# Interface mutations in an antibody Fv modelled against a RelE/ParE family toxin

A loop phenylalanine, next to a leucine and an isoleucine, marked the site examined here on a type II toxin-antitoxin system RelE/ParE family toxin from an Erysipelotrichia bacterium. The binder was an antibody Fv, with heavy (HC) and light (LC) chains each numbered sequentially. All structures and effects on binding came from computational prediction, and none was measured.

Target sequence: MNFRVYFSKYAYQQLNQLEEANRVLLLGWLKKNLEGTNAPRLLGHPLKNILFGHYKFVVGRFRLLILIEDKKLVVLKINETK

Starting design: VH: QVQLQQSGADLVRPGASVKLSCTASGFDIEQHFMHWVKQRPEQGLEWIGRIYPGVGLIKYAPKFQDKATLTADTSSNTAYLQLSSLTSEDTAVYYCGRQEATISWGQGTTLTVSS VL: DIVMTQSQKLMSTSVGDRVSITCKASQIVGSYLAWYQQKPGQSPKPLIYLASNRQTGVPDRFTGSGSGTDFTLTINNVQSDDLADYFCLQMSTSIYTFGAGTKLELK

Predicted complex (target, then binder):
Amino acid sequence: MNFRVYFSKYAYQQLNQLEEANRVLLLGWLKKNLEGTNAPRLLGHPLKNILFGHYKFVVGRFRLLILIEDKKLVVLKINETK
Amino acid sequence: QVQLQQSGADLVRPGASVKLSCTASGFDIEQHFMHWVKQRPEQGLEWIGRIYPGVGLIKYAPKFQDKATLTADTSSNTAYLQLSSLTSEDTAVYYCGRQEATISWGQGTTLTVSS
Amino acid sequence: DIVMTQSQKLMSTSVGDRVSITCKASQIVGSYLAWYQQKPGQSPKPLIYLASNRQTGVPDRFTGSGSGTDFTLTINNVQSDDLADYFCLQMSTSIYTFGAGTKLELK
């Protein structure tokens, strides 16, 4: 069974507030690297200081907080490094 | 301020169902795991389960799988615990909690199941 | 399920003493452990998160230590206000479990 990418309501709102080029970049990266994967944790960095199952994914200057559980990759938050 | 306001004390008969509420202010529950725990006198805390509202991630402790149902209404910022087929063993104080690094609890709801 | 064992159910102490409350996990939980304080008629209050970090507002006489399976809450210079029940909680999987608690009382 392959993992599927989902967005929380908060992260979806953040995504829609990005400039179009950045939104396309993030969605393209997610589709290429995470959607349908059998190895969802390979590209992630576990966040041992927060909660089990939470991972940081780095996409250019963006940091994605992703919860990995039950064959789901749930994007919880999108942060941008300035 | 962050607050969790739980529904008031309830007295119910065996065999009935009850739905306990936990209304959040100062934050959106859809951005947090919301937890429920049970505490009976002379016994410790028992973790019932957790819900991430709006995403459909729900987990129950095995003991509560057939007893408890966790739901949430993000439009009213309220988490719910439904308990079915009540018995005297369900008499307890129930806490809801918001997950950060730890869980911060509401004031509790006392449920009494009595004939 | 991960069983959390607090072998000391009741501990008697005096004001000014140092007390150590232990918690042991049945399998490795890493640092995903919290400590709670509960007084009669009150909801549990978080004290320690991630095994060793004090929650905001918790006095520095409370310290958490340990990792993996063996954890300790140490209370230095016990005050009368510290008389309470103390619980550990593991959060290392999607199923959380509490220790049974340790009651701290005055001699």

The starting design served as the first lead, and each design was made from and compared with the current lead.

## Glycine in place of HC Gln99, histidine in place of LC Tyr32

HC Gln99, in CDR-H3, rested against target Leu51, and LC Tyr32, in CDR-L1, covered target Leu51 and Phe52. The design ranked lower and could not be placed reliably on the target. Removing one side chain and shrinking the other probably left this hydrophobic loop less well covered.

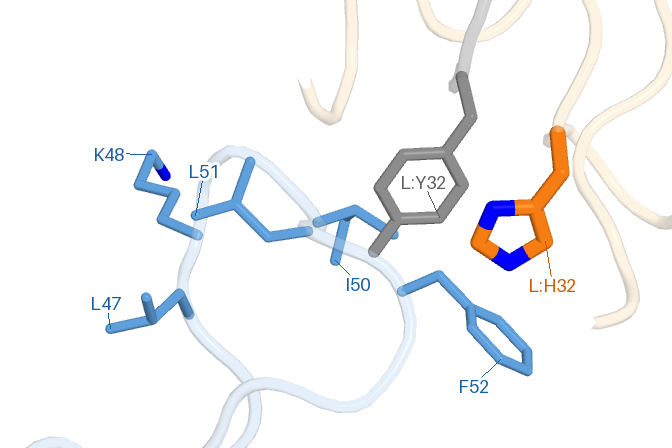
Histidine in place of LC Tyr32 near target Leu51 and Phe52, with the old side chain gray, the new one orange and target residues blue. Throughout, dashed lines are the polar contacts of just the one model drawn; the discussion ignores those that don't recur across predictions.

## Arginine in place of both HC Lys59 and HC Gln99

HC Lys59, in CDR-H2, formed a salt bridge with target Asp70, while HC Gln99 lay on target Leu51. Predicted binding was weaker, and the binding mode became uncertain. Arginine preserved the charge at HC position 59 but changed its shape, and at position 99 it may have crowded the leucine.

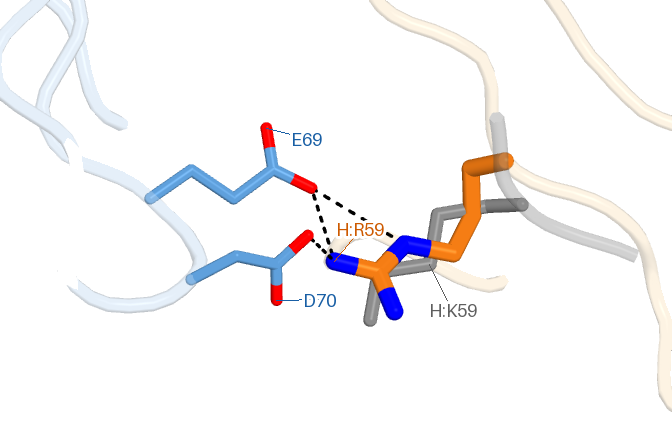
Arginine in place of HC Lys59, with target Glu69 and Asp70.

## Leucine in place of HC Phe33, serine in place of HC Gly56

The ring of HC Phe33, in CDR-H1, met target Leu67 on a strand, whereas HC Gly56 had no consistent contact. This design was a poorer predicted binder, with no dependable pose. Leucine may have covered the strand less fully, or serine may have strained CDR-H2.

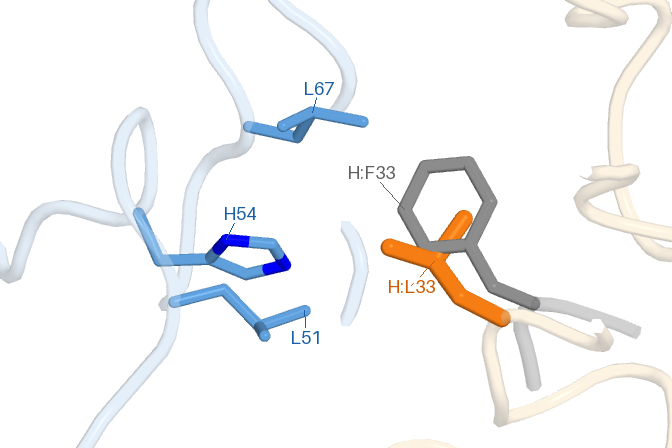
Leucine in place of HC Phe33, with target Leu51, His54 and Leu67.

## Lysine in place of HC Arg50, aspartate in place of LC Ser94

HC Arg50, in CDR-H2, formed a salt bridge with target Glu69, which LC Ser94 in CDR-L3 only grazed. The pair was computed to be unfavorable, and no clear pose emerged. Lysine offers fewer hydrogen bonds than arginine, and aspartate could have repelled the glutamate, so either may have contributed.

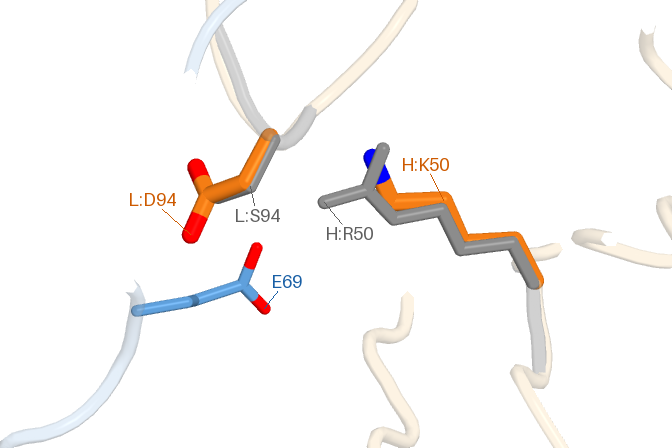
Aspartate in place of LC Ser94 and lysine in place of HC Arg50, overlaid on the earlier design's pose beside target Glu69.

## Arginine in place of HC Ala101, glycine in place of LC Ser92

HC Ala101, in CDR-H3, made no regular contact, and LC Ser92 lightly touched target Phe52. The design was predicted to bind more tightly and became the current lead. HC Arg101 reached the fringe of target Asn49 and Leu51, LC Gly92 remained marginally in contact with target Phe52, and elsewhere HC Glu30 gained a salt bridge with target Lys9. The Fv may have seated slightly differently, but neither mutation could be credited alone.

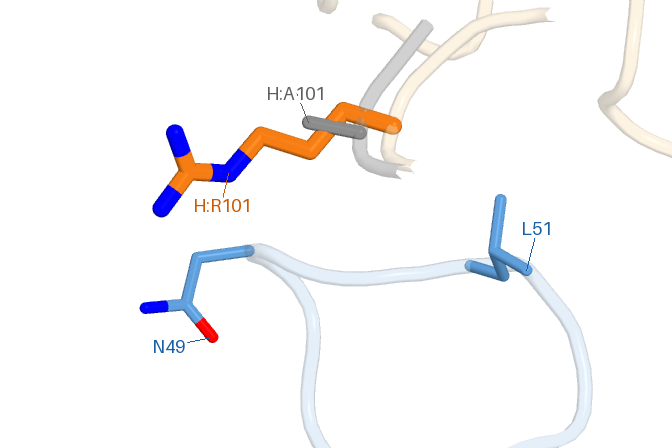
Arginine in place of HC Ala101, with target Asn49 and Leu51.

## Alanine in place of HC Val55

HC Val55, in CDR-H2, lay against target Ser8 and Val74. With alanine, predicted binding was much stronger, and this design took over as the current lead. HC Ala55 kept the contact with target Ser8, while HC Leu57 took up target Val74. HC Gly54 also gained a backbone-to-backbone hydrogen bond with target Lys9. The branched valine had probably held the loop away from the target, and a lone methyl group let the backbones meet.

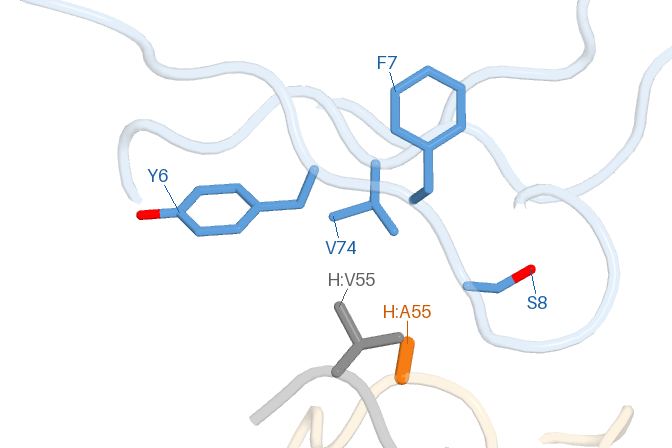
Alanine in place of HC Val55, with target Tyr6, Phe7, Ser8 and Val74.

## Tyrosine in place of LC Ser94

LC Ser94 skimmed target Phe52 and Glu69. The design ranked about level with the current lead, which was retained. The tyrosine lay against target Phe52, Gly53 and Glu69 and hydrogen-bonded to the backbone of target Ile68. The cost of burying polar groups may have offset these added contacts.

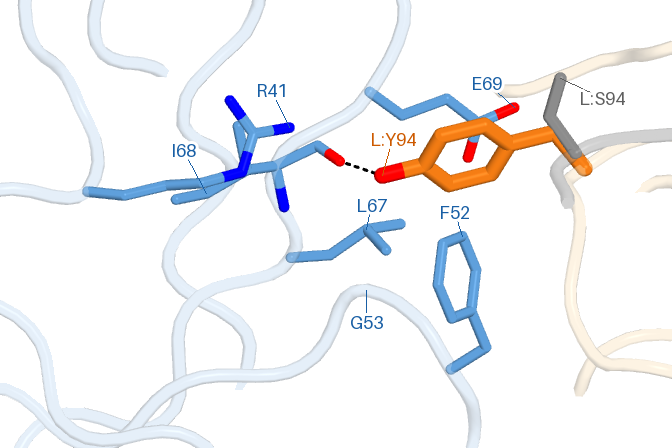
Tyrosine in place of LC Ser94, with target Phe52, Gly53, Ile68 and Glu69.

## Asparagine in place of LC Thr93

LC Thr93, in CDR-L3, made only glancing contact with target Phe52. Predicted binding was essentially unchanged, and the mutation was not kept. Asparagine touched the ring just as lightly, and LC Tyr32 gained a contact with target Lys48. This peripheral position appeared to accept either small polar residue.

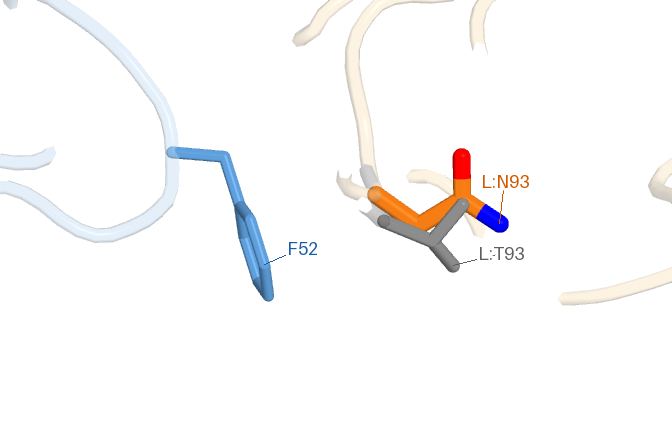
Asparagine in place of LC Thr93, with target Phe52.

## Glutamine in place of HC Arg101, methionine in place of LC Tyr32

HC Arg101 brushed target Asn49, and LC Tyr32 spanned target Leu51 and Phe52. The design was predicted to bind more weakly. Glutamine grazed target Ile50 instead, and methionine held target Leu51 but lost Phe52. Loss of the contact between aromatic rings was a plausible cause, although removal of the arginine may also have mattered.

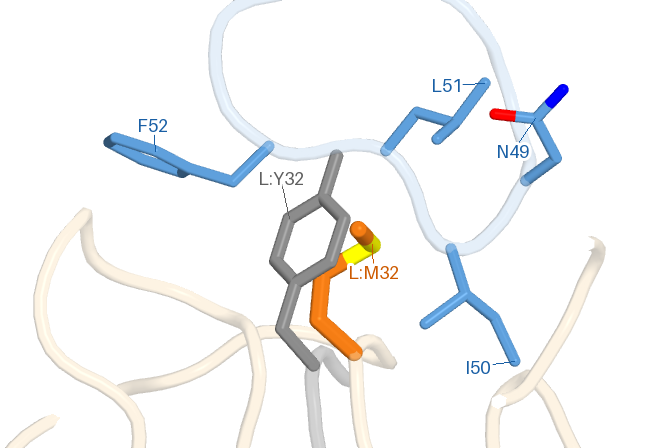
Methionine in place of LC Tyr32, with target Asn49, Ile50, Leu51 and Phe52.

## Isoleucine in place of HC Arg50, lysine in place of LC Tyr32

HC Arg50 paired with target Glu69, and LC Tyr32 sat on target Leu51 and Phe52. The design ranked far lower, and its placement was unreliable. Isoleucine could not form the salt bridge, and lysine brought a charge to a hydrophobic patch, so both contacts were probably compromised.

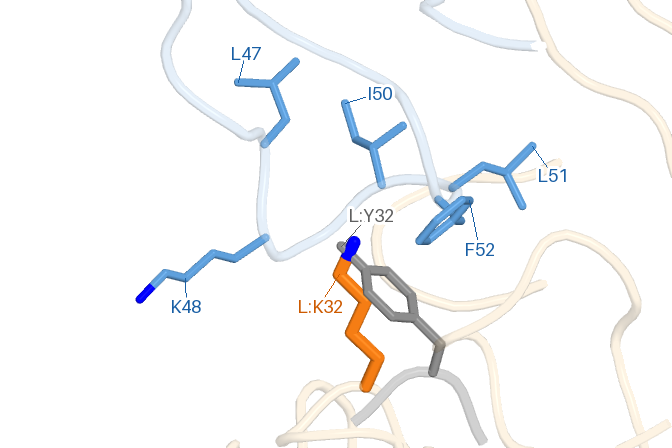
Lysine in place of LC Tyr32, with target Lys48, Leu51 and Phe52.

## Alanine in place of LC Gly92

LC Gly92 lay at the edge of target Phe52. Alanine made no appreciable difference to predicted binding, and the current lead kept its glycine. The contact stayed slight, suggesting that a methyl group fitted here without adding useful packing.

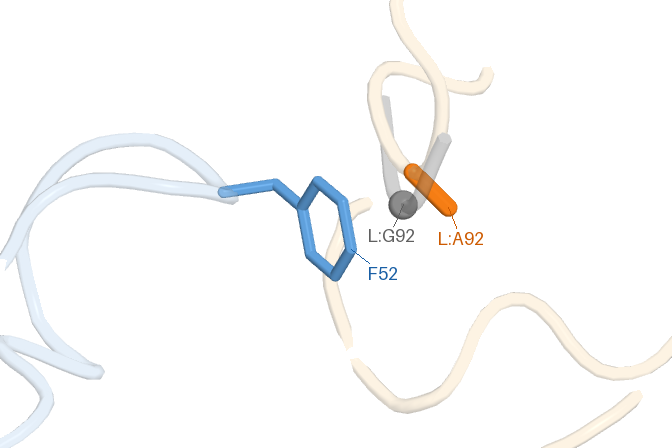
Alanine in place of LC Gly92, with target Phe52.

## Tyrosine in place of both HC Phe33 and HC Arg50

HC Phe33 contacted target Leu67, and HC Arg50 supplied the positive partner for target Glu69. This design was a much poorer predicted binder and lacked a well-defined pose. Tyrosine at HC position 50 removed that charge, and the two phenolic rings may also have crowded each other.

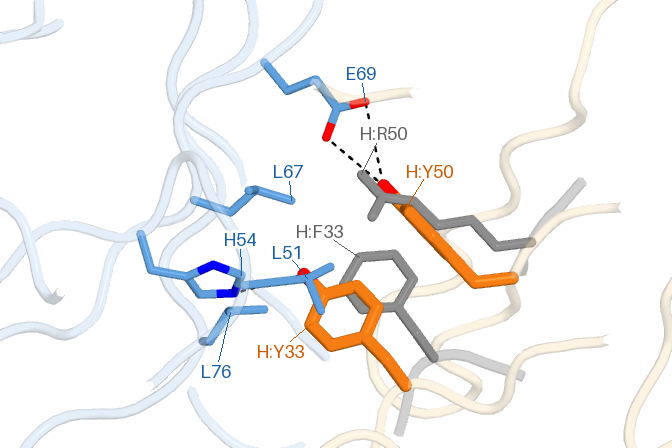
Tyrosines in place of HC Phe33 and HC Arg50, with target His54, Leu67 and Glu69.

## Tryptophan in place of HC Gln31, phenylalanine in place of LC Gly92

HC Gln31, in CDR-H1, leaned on target Tyr10 in a helix, and LC Gly92 just reached target Phe52. The mutations were computed to be strongly unfavorable, leaving the complex poorly defined. Each put a large ring next to a target aromatic residue, where there may have been too little room.

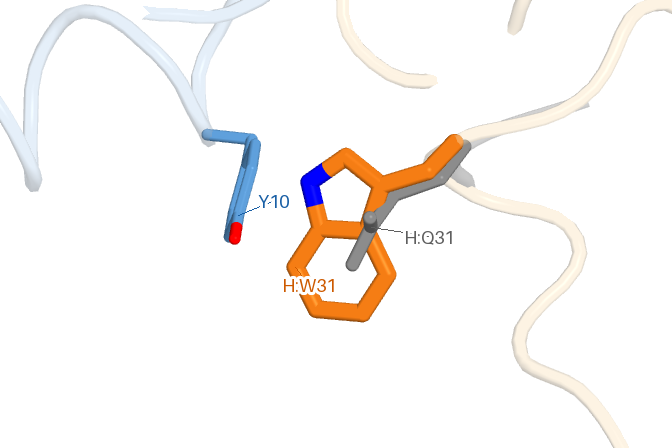
Tryptophan in place of HC Gln31, with target Tyr10.

## Serine in place of HC Tyr52, glutamine in place of LC Tyr32

HC Tyr52, in CDR-H2, rested on target Leu76, and LC Tyr32 on target Leu51 and Phe52. Predicted binding was far weaker, with no trustworthy pose. Smaller polar side chains probably could not replace the broad surfaces that the rings had offered these hydrophobic residues.

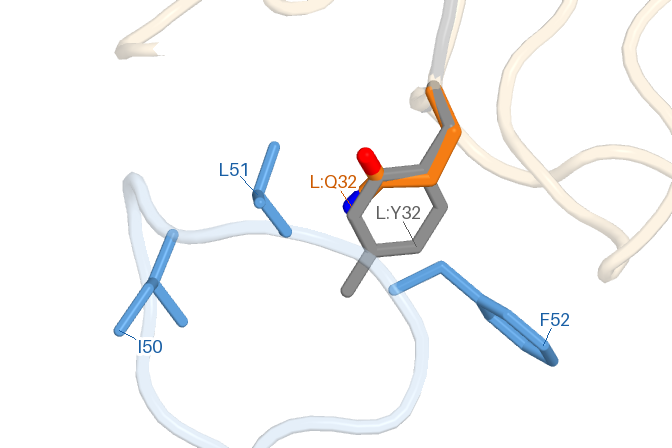
Glutamine in place of LC Tyr32, overlaid on the earlier design's pose beside target Ile50, Leu51 and Phe52.

## Leucine in place of HC Gly54, tyrosine in place of LC Leu50

HC Gly54 made the backbone hydrogen bond with target Lys9, and LC Leu50, in CDR-L2, contacted target Asn49. The design was predicted to bind much more weakly and could not be positioned with confidence. A leucine side chain may have blocked the close approach of CDR-H2, although the tyrosine could have shared responsibility.

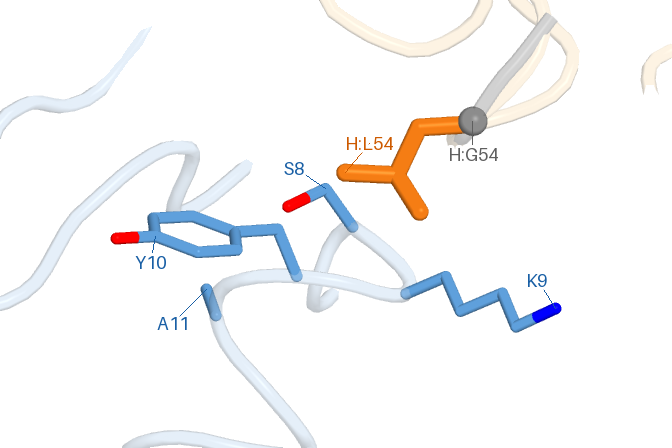
Leucine in place of HC Gly54, overlaid on the earlier design's pose beside target Ser8, Lys9, Tyr10 and Ala11.

## Tyrosine in place of HC Gln31, isoleucine in place of LC Thr93

HC Gln31 lay against target Tyr10, while LC Thr93 skirted target Phe52. The design ranked far below the current lead, and its pose was uncertain. As with tryptophan, a ring at HC position 31 may have fitted poorly against the helix, but neither ring was tested alone.

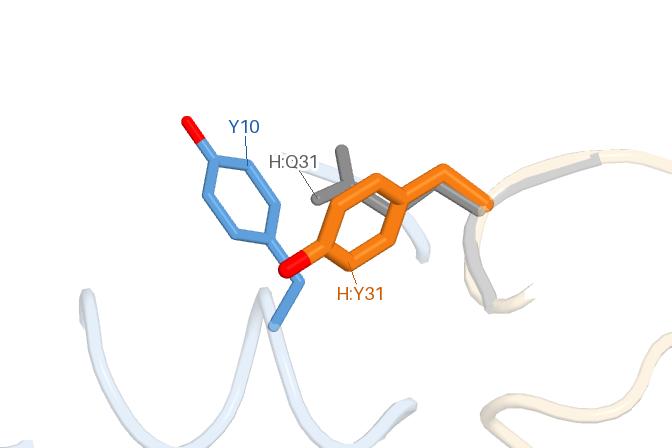
Tyrosine in place of HC Gln31, overlaid on the earlier design's pose beside target Tyr10.

## Tyrosine in place of both HC Phe33 and LC Leu50

HC Phe33 sat against target Leu67, and LC Leu50 against target Asn49. The combination was computed to be unfavorable. HC Tyr33 traded target Leu67 for Leu51 and His54, hydrogen-bonding to the histidine. LC Tyr50 contacted target Lys48 and Asn49, and LC Asn53 gained a hydrogen bond to that asparagine. These additions perhaps failed to repay the lost hydrophobic contact. Both tyrosines had appeared in designs that fared far worse, suggesting that their earlier partners, HC Tyr50 and HC Leu54, drove much of those losses.

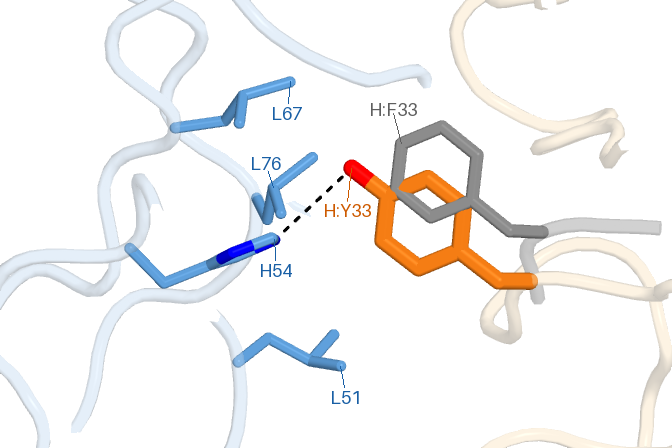
Tyrosine in place of HC Phe33, with target Leu51, His54, Leu67 and Leu76.

## Glutamine in place of LC Met91, serine in place of LC Tyr96

In CDR-L3, LC Met91 grazed target Phe52 and LC Tyr96 had no persistent contact. The design ranked higher and became the current lead. LC Gln91 still touched target Phe52 only faintly, and LC Ser96 stayed clear, but HC Arg101 gained a hydrogen bond to the backbone of target Asn49. The mutated residues' own contacts did not explain the gain, which may have reflected an indirect adjustment of CDR-H3.

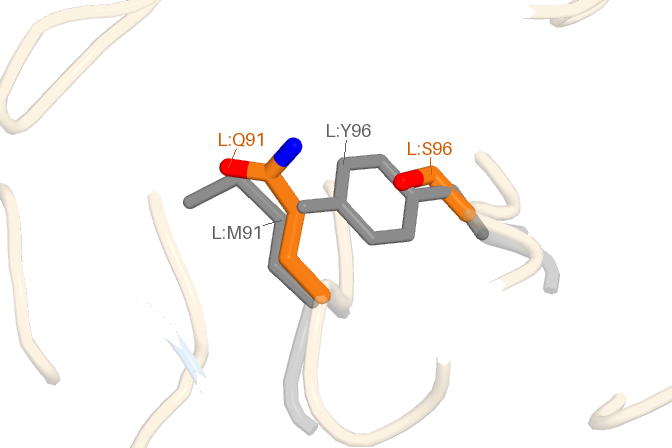
Glutamine in place of LC Met91 and serine in place of LC Tyr96, with no target residue near enough to be drawn.

## Final design and preferences of the site

That design was the best overall, with a confidently modelled interface and much stronger predicted binding than the start. It carried HC Ala55, HC Arg101, LC Gln91, LC Gly92 and LC Ser96.

Final design: VH: QVQLQQSGADLVRPGASVKLSCTASGFDIEQHFMHWVKQRPEQGLEWIGRIYPGAGLIKYAPKFQDKATLTADTSSNTAYLQLSSLTSEDTAVYYCGRQERTISWGQGTTLTVSS VL: DIVMTQSQKLMSTSVGDRVSITCKASQIVGSYLAWYQQKPGQSPKPLIYLASNRQTGVPDRFTGSGSGTDFTLTINNVQSDDLADYFCLQQGTSISTFGAGTKLELK

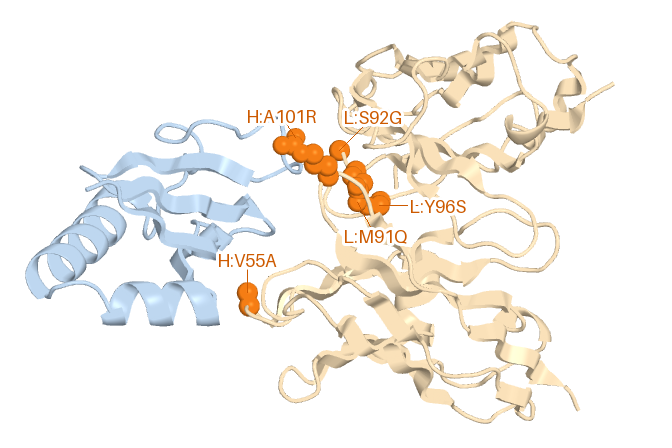
The final complex, with the target pale blue, the binder pale orange and side chains that differ from the start as orange spheres.

The predictions favored a compact CDR-H2, with alanine at HC position 55 against target Ser8 and glycine at HC position 54 bonded to the backbone of target Lys9. The alanine was the only gain traced to a single mutation; most other preferences were inferred from paired changes.

The favored designs covered the target's hydrophobic residues: LC Tyr32 on target Leu51 and Phe52, HC Gln99 on target Leu51, HC Phe33 on target Leu67, HC Tyr52 on target Leu76 and HC Leu57 on target Val74. They also matched its charges, pairing HC Arg50 with target Glu69, HC Lys59 with target Asp70 and HC Glu30 with target Lys9. HC Arg101 and LC Leu50 engaged target Asn49, and HC Gln31 met target Tyr10.

The predictions disfavored designs that replaced HC Arg50 or the aromatic contact residues, or that added bulk at HC positions 31 and 54. LC positions 92 and 93 tolerated small residues, and LC position 94 even accepted tyrosine, but additional contacts alone did not make a better predicted binder.